Engineer: How does a small protein grip a surface where basic side chains, acidic side chains and nonpolar patches lie close together? The site is on MutT from Gammaproteobacteria.

Target sequence: MKPRACALILNESQQILLIHRIKNDREYWVFPGGGIEAGETAEQAVIREVKEETSLIAKSVALVFEQFNADRKESYFSVDIASGKVELGNGPEKLKQSRSNFYAPQWVDVAKLKAINLQPEAAAEKLQKLLPQGGLKVTKI

Starting minibinder: SREELRRLYREMLEEMKRDLRAVLEENREHGPDDDDPTPTEEELLKQFLPGFIRKYAERFAPVFAALSFEELMAIVRRLAAEIKREQ

Folding the sequences together gives this model.
């Protein structure tokens, strides 16, 4: 299976940018990201996925942690944003957008992360432990 | 009334089991989306319940008002176990 590259985007208001998902009868939140395509590095993939899913243009990325989700490797990057306004981009997600397959980028207060269904739970737990340590770049948008 | 609440509860259980079965079968038959992580079974159930509540918000409002989220999750887990035993 393709490995995934995922973005940790923290702003000055202490909010993390997530993707609100509805898929058929399921509702959850995930980090921006997706599969690394042939010929891409993980860094290139996370930059592309951030643009596709949030319309934001990344300035820099830095690896923070890796893990496995089932048999699929995931790399999580701290992302600093150069420009853009948060909205669903012109990627495949926009073409799939419907009431039964919904994507919405959404700033979520870090204080509320435990109250939402953020998945994978293992990655959410790592983020929660990392935030007090100041391990993420704070982007100014 | 108590009788109406009991009837709505039973109807909710029927709809919940039907919808949950479809979600569990779809997850088994299809691999993960390239963009989405693969959920554990517990994660999948946690994804299911909020969507179910939203889908049936009007029809089963009295039942959802009478039960906490954790009580509804316990019901979802029990139904999931029943579905697995039938297979």
């Amino acid at each position: 299976m393709k490995p995934r590259a995922c973005a940790l985007i923290l702003n000055e208001s202490q909010q993390i940018l997530l993707i609100h998902r509805i898929k058929n009868d399921r509702e959850y939140w995930v980090f921006p990201g997706g599969g690394i395509e042939a010929g891409e590095t993980a860094e290139q993939a996370v930059i592309r996925e951030v643009k596709e899913e949030t319309s934001l243009i990344a300035k820099s990325v830095a690896l923070v942690f890796e893990q496995f989700n089932a048999d699929r490797k995931e790399s999580y990057f701290s992302v600093d944003i150069a420009s853009g306004k948060v909205e669903l981009g012109n990627g495949p997600e926009k073409l799939k957008q419907s009431r039964s397959n919904f994507y919405a980028p959404q700033w979520v207060d870090v204080a509320k992360l435990k109250a939402i269904n953020l998945q994978p739970e293992a990655a959410a737990e790592k983020l929660q432990k990392l935030l007090p340590q100041g391990g993420l770049k704070v982007t100014k948008i | 009334s108590r009788e109406e609440l009991r009837r709505l509860y039973r109807e909710m259980l029927e709809e919940m089991k039907r919808d949950l079965r479809a979600v569990l079968e779809e997850n088994r038959e299809h691999g993960p989306d390239d963009d989405d992580p693969t959920p554990t079974e517990e994660e999948l159930l946690k994804q299911f319940l909020p969507g179910f509540i939203r889908k049936y918000a009007e029809r089963f409002a009295p039942v959802f008002a009478a039960l906490s989220f954790e009580e509804l999750m316990a019901i979802v887990r029990r139904l999931a176990a029943e579905i697995k035993r039938e297979q």

Analyst: Here it lays an acidic loop against the target, with further contacts from the helix on either side. Every structure and outcome we discuss is computed, with binding judged from predicted complexes rather than measured.

Engineer: Take Q47D, in the binder's second helix. Gln47 hydrogen-bonds to target Arg26, rests against Arg26 and Tyr28, and pairs its backbone with that of Glu27.

Analyst: Predicted binding is weaker, so the starting design stays. Asp47 keeps the packing and backbone pairing, forms a salt bridge with Arg26 and hydrogen-bonds to target Gln119, while binder Asp33 loses its salt bridge to target Lys23. The shorter side chain may fit less well despite the attractive charge.

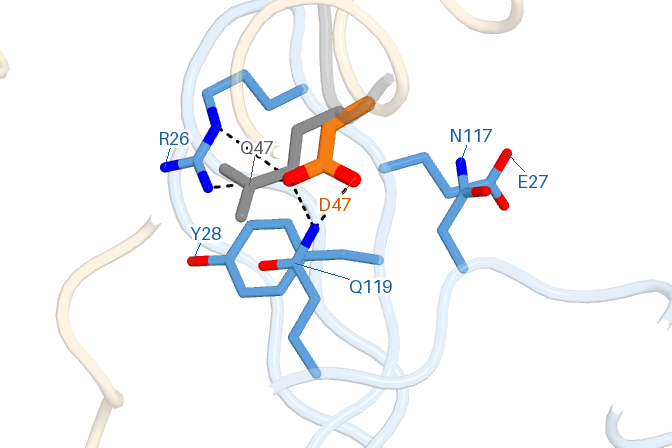
Q47D beside target Arg26, Tyr28 and Gln119, with the old side chain gray, the new one orange and target residues blue. Dashes in these pictures mark polar contacts in a single prediction; the description keeps to bonds found in a majority of the models.

Engineer: What about E26D in the first helix, where the glutamate hydrogen-bonds to target Asn24?

Analyst: The modelled interface improves, making this the best design so far. Asp26 only grazes Asn24, so the hydrogen bond appears dispensable. The contacts do not explain the gain.

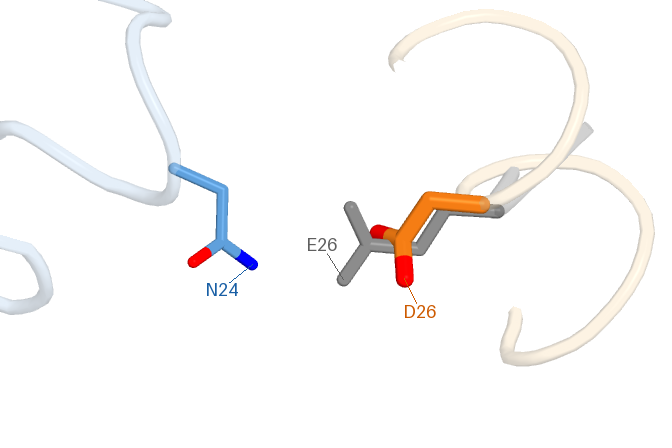
E26D with target Asn24.

Engineer: E43K reverses a charge in the second helix. Glu43 packs against target Gln119 and Glu121 and makes hydrogen bonds involving backbone atoms with both, although it shares Glu121's charge.

Analyst: That is predicted to be severely damaging, and it is dropped. The complex has no reliable placement, so there are no new contacts to read. A carboxylate can accept a hydrogen bond from a backbone amide and lysine cannot, which may matter more than the nearby like charge.

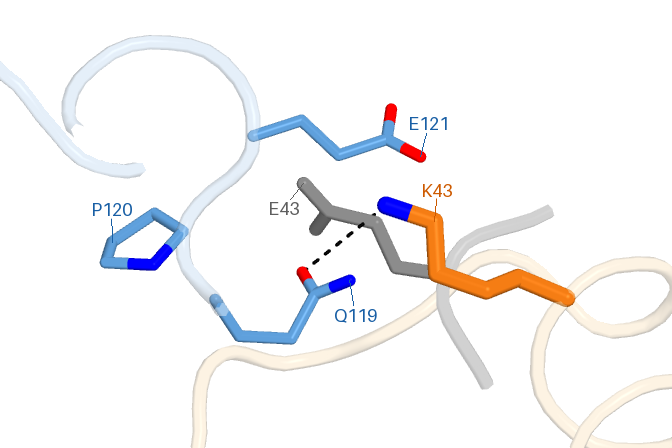
E43K with target Gln119, Pro120 and Glu121.

Engineer: In the loop, Asp36 forms a salt bridge with target Arg21, and both hydrogen-bonds to and packs against Tyr28. What does D36N do?

Analyst: It weakens predicted binding, so Asp36 stays. Asn36 hydrogen-bonds to Arg21 and, through the backbone, to target Arg72, but the salt bridge and Tyr28 contacts disappear. Binder Asp35 also loses its backbone hydrogen bond to target Arg4. Since the shape barely changes, the missing charge is the likely cause.

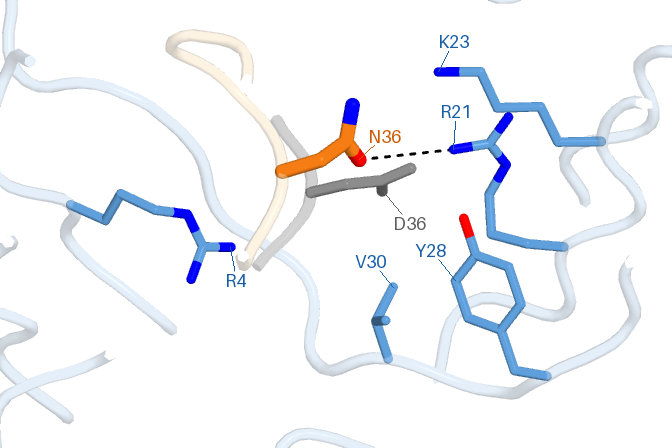
D36N with target Arg4, Arg21, Lys23 and Tyr28.

Engineer: And N27F, on the first helix? Asn27 merely brushes target Arg26.

Analyst: Predicted binding is stronger, and Phe27 joins Asp26 in the best design so far. The ring itself hardly reaches Arg26, but in the loop Asp33 gains a salt bridge with target Arg21 and Asp36 a backbone hydrogen bond to Arg72. The benefit may be indirect, perhaps through a steadier helix.

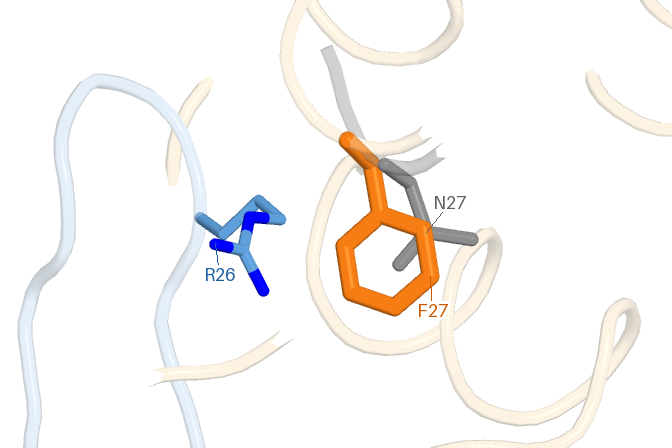
N27F with target Arg26.

Engineer: D36E lengthens the acid that now contacts target Arg21, Tyr28 and Arg72. How does that fare?

Analyst: It is predicted to be tolerated, without a gain, so Asp36 remains. Glu36 preserves those bonds and packs against Arg21 and Tyr28, though binder Asp33 loses its bridge to Arg21. Together with the asparagine result, this suggests charge matters more than exact length.

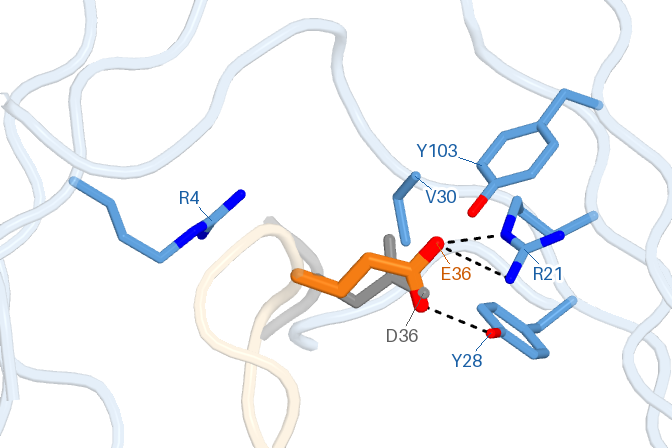
D36E with target Arg4, Arg21 and Tyr28.

Engineer: Phe48, in the second helix, has only glancing contact with target Asp25 and Arg26. What happens with F48L?

Analyst: Predicted binding is about the same, and Phe48 is kept. Leu48 packs against both residues, but binder Val23 loses contact with Arg26, and Asp36 its backbone bond to target Arg72. These changes may offset one another.

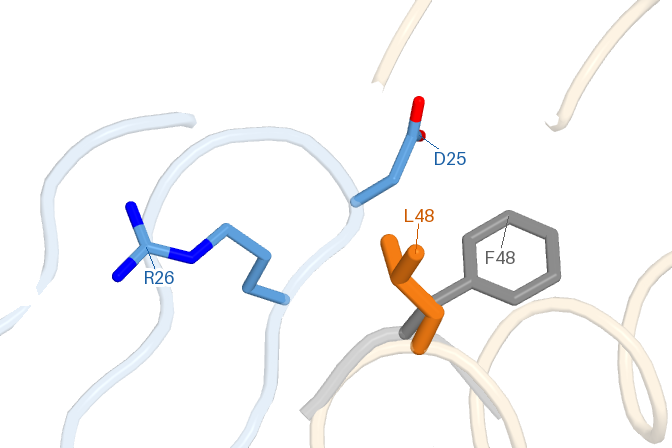
F48L with target Asp25 and Arg26.

Engineer: Q47N shortens the side chain but keeps the amide. Gln47 now hydrogen-bonds to target Arg26 and Gln119, packs against them and Tyr28, and pairs with the Glu27 backbone.

Analyst: The modelled interface deteriorates, so Gln47 stays. Asn47 hydrogen-bonds to target Asn117 and Gln119, but gives up the hydrogen bond to Arg26 and the packing against Gln119. A new salt bridge from binder Asp26 to target Arg26 does not compensate. Aspartate and asparagine are both one carbon shorter than glutamine, which points to reach as the requirement.

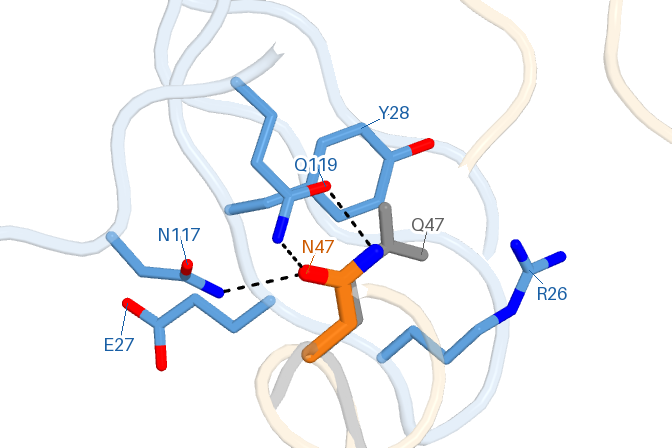
Q47N with target Arg26, Tyr28, Asn117 and Gln119.

Engineer: Pro37, in the loop, nestles against target Arg4, Val30 and Pro120. What about P37E?

Analyst: Predicted binding is far weaker, and the mutation is set aside. No dependable arrangement of the complex emerges. Proline offers a nonpolar ring and restricts the backbone, so a flexible, charged replacement plausibly disturbs both packing and loop shape.

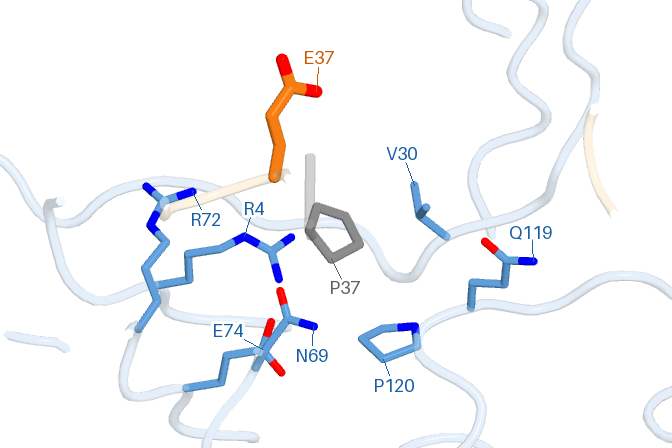
P37E laid onto the earlier design's pose, with target Arg4, Val30 and Pro120.

Engineer: F27M replaces the first-helix ring that just skims target Arg26.

Analyst: The modelled interface holds level, and Phe27 stays. Met27 makes equally little contact. An aromatic ring therefore seems unnecessary, and the earlier gain may come from replacing asparagine with a nonpolar residue better suited to a helix.

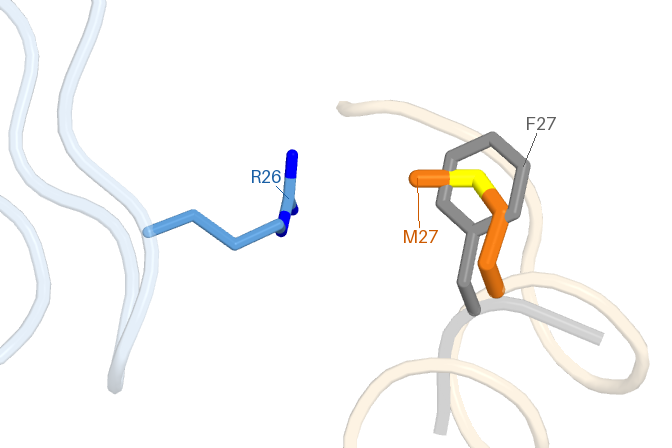
F27M with target Arg26.

Engineer: Pro50 sits within the second helix and packs against target Glu27. How does P50H compare?

Analyst: It is predicted to be advantageous, so the best design so far now carries Asp26, Phe27 and His50. The histidine packs against target Asn117 instead. Binder Lys46 loses its backbone hydrogen bond to Asn117 but gains packing against Glu121, and Asp36 loses its backbone bond to Arg72. The new packing may help, as may restoring the backbone amide hydrogen that proline lacks.

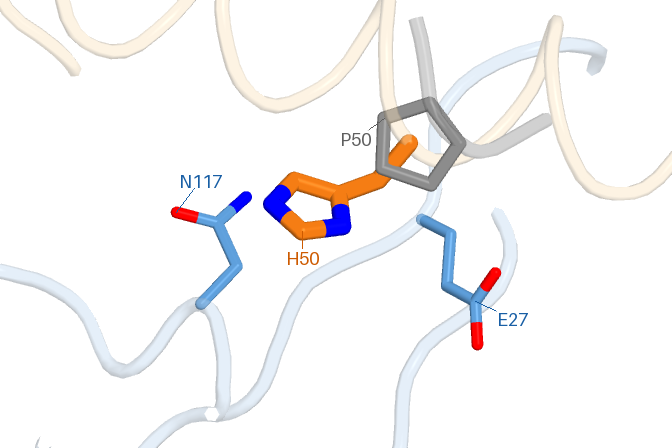
P50H with target Glu27 and Asn117.

Engineer: Further along that helix, Arg54 lies against target Ile22 and forms a salt bridge with Glu27. What does R54Q change?

Analyst: Little in predicted binding, so Arg54 is retained. Gln54 simply packs against Glu27, while binder Asp33 gains a hydrogen bond to target Tyr103. The salt bridge seems optional, perhaps because water competes for both charges.

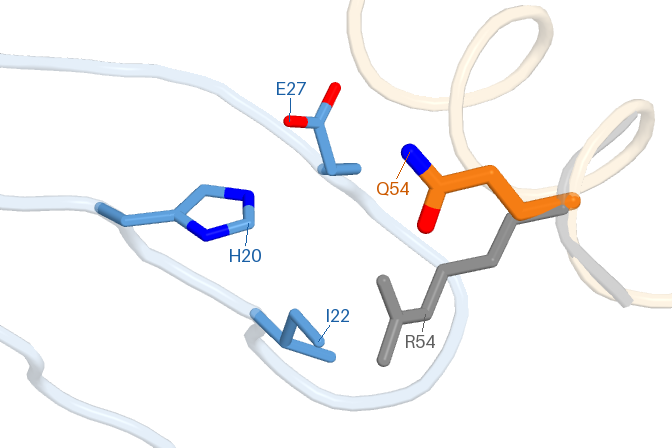
R54Q with target His20, Ile22 and Glu27.

Engineer: Consider P37E again, now with His50 present. The proline still packs against target Arg4, Val30 and Pro120.

Analyst: The modelled interface deteriorates, though less drastically than before, and Pro37 stays. Glu37 touches the same residues and adds a salt bridge with Arg4, but neighboring Asp36 loses its hydrogen bond and packing with target Tyr28. That supports the idea that proline helps position the loop.

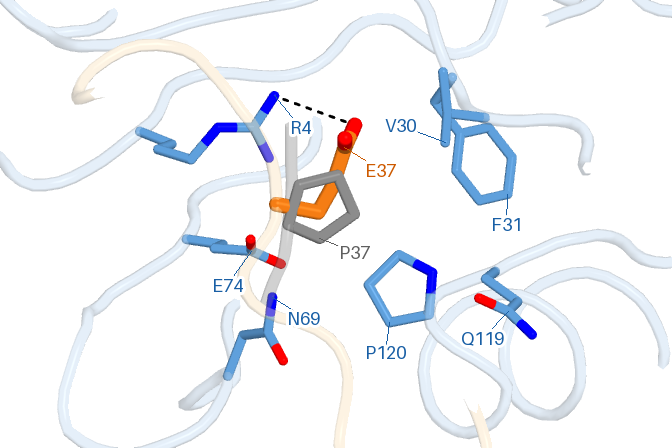
P37E with target Arg4, Val30 and Pro120.

Engineer: D33T removes a loop charge that forms salt bridges with target Arg21 and Lys23.

Analyst: It is predicted to be tolerated, with no advantage, so Asp33 remains. Thr33 makes a backbone hydrogen bond to target Arg72, and binder Asp36 picks up a salt bridge with Lys23. Binder Pro32 and Asp34 gain packing against target Met1 and Lys2, while Asp35 loses its bond to Arg4. The neighbors appear to cover for the missing acid.

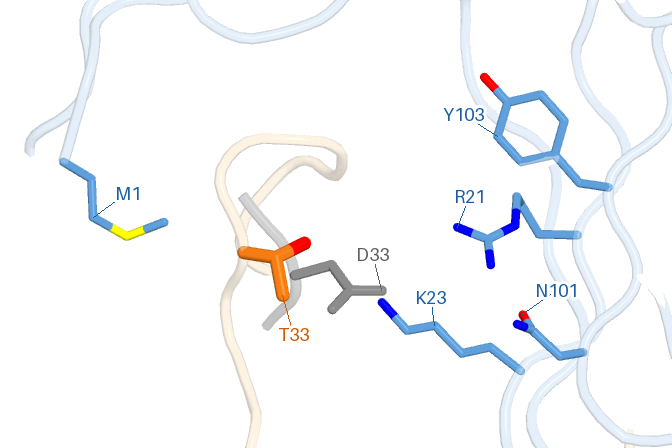
D33T with target Met1, Arg21 and Lys23.

Engineer: What about F48R, where the phenylalanine is still only just in contact with target Asp25 and Arg26?

Analyst: Predicted binding is weaker, so Phe48 is kept. Arg48 packs against Asp25 and hydrogen-bonds to its backbone, without forming a salt bridge. Since leucine is tolerated, the position probably prefers a nonpolar side chain, and a positive charge near target Arg26 may be unwelcome.

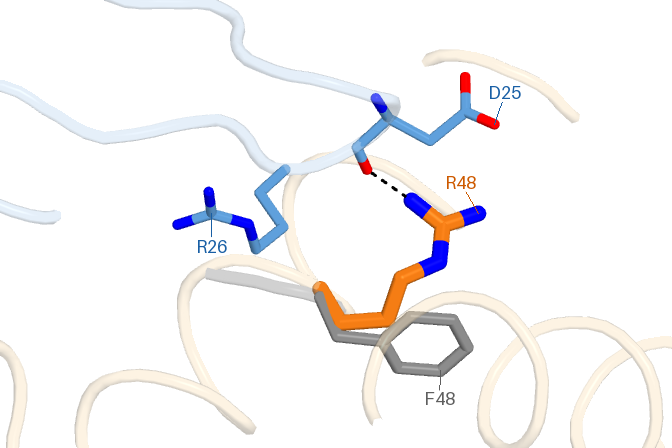
F48R with target Asp25 and Arg26.

Engineer: Lys46, on the second helix, packs against target Glu121 and forms a salt bridge with it. How does K46Q fare?

Analyst: Predicted binding is essentially unchanged, and Lys46 stays. Gln46 hydrogen-bonds to target Gln119 instead, so one polar contact can apparently stand in for another here.

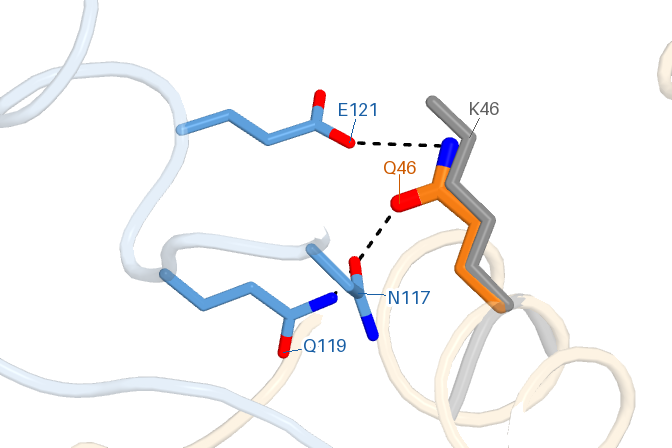
K46Q with target Asn117, Gln119 and Glu121.

Engineer: Now D36E with His50 present. Asp36 has its salt bridge to target Arg21, plus its hydrogen bond and packing with Tyr28.

Analyst: Again the modelled interface is comparable, and Asp36 is retained. Glu36 keeps those contacts, adding packing against Arg21 and a backbone hydrogen bond to target Arg72, while binder Thr38 loses contact with target Ala70. Either acid seems to serve.

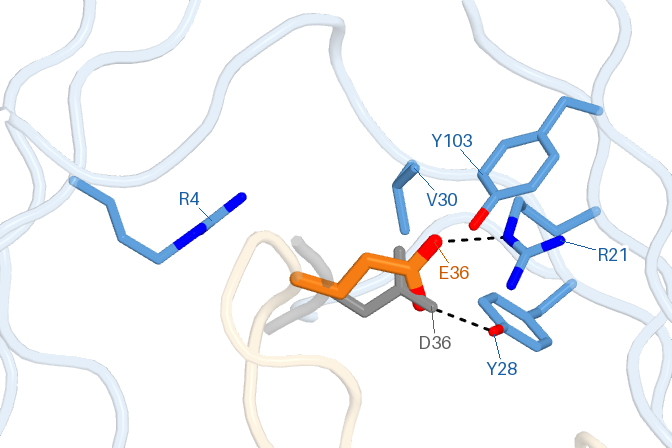
D36E with target Arg21, Tyr28 and Val30.

Engineer: And D26A, trimming the first-helix aspartate that grazes target Asn24?

Analyst: The predicted effect is neutral, so Asp26 stays. Ala26 has no persistent target contact, and binder Lys46 loses its packing against target Glu121. The earlier gain here may owe more to removing glutamate than to adding aspartate.

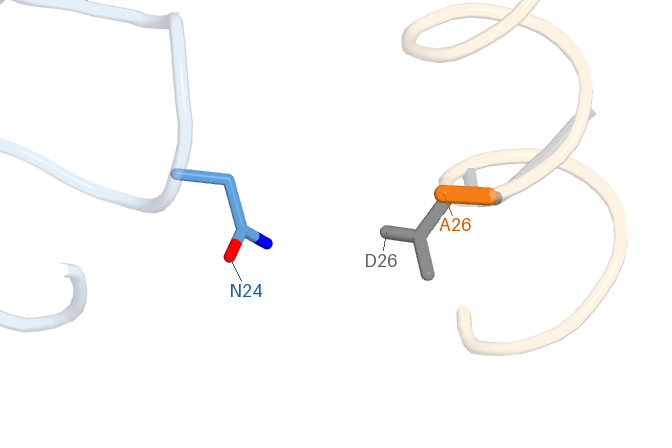
D26A with target Asn24.

Engineer: Which design is best overall?

Analyst: The one combining E26D, N27F and P50H. Its predicted binding is far stronger than the starting design's, and its interface is modelled with confidence.

Final sequence: SREELRRLYREMLEEMKRDLRAVLEDFREHGPDDDDPTPTEEELLKQFLHGFIRKYAERFAPVFAALSFEELMAIVRRLAAEIKREQ

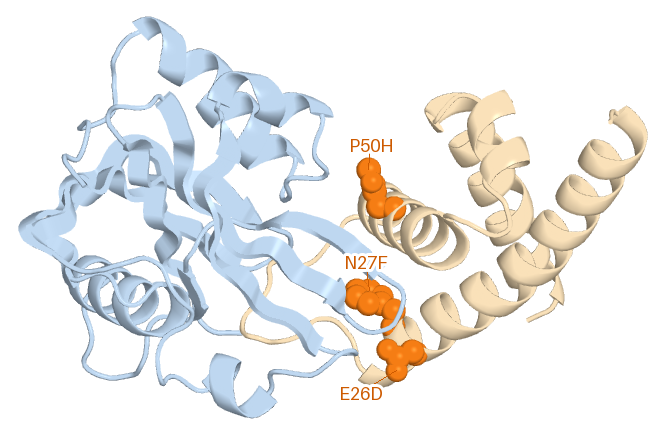
The whole final complex, with the target pale blue, the binder pale orange and side chains that differ from the start as orange spheres.

Engineer: What does this target want from a binder?

Analyst: In the loop, the predictions favor an acid at binder position 36, facing target Arg21 and Tyr28, followed by Pro37 against Arg4, Val30 and Pro120. In the second helix, they favor Glu43 against target Gln119 and Glu121, and Gln47 spanning Arg26, Tyr28 and Gln119.

Around these anchors, they favor histidine over proline at binder position 50, nonpolar side chains at 27 and 48, and a short one at 26. The salt bridges from binder positions 33, 46 and 54 each appear replaceable. They argue against neutralizing 36, putting glutamate at 37, reversing the charge at 43, shortening 47 or placing arginine at 48, even where the mutation offers a new salt bridge or hydrogen bond.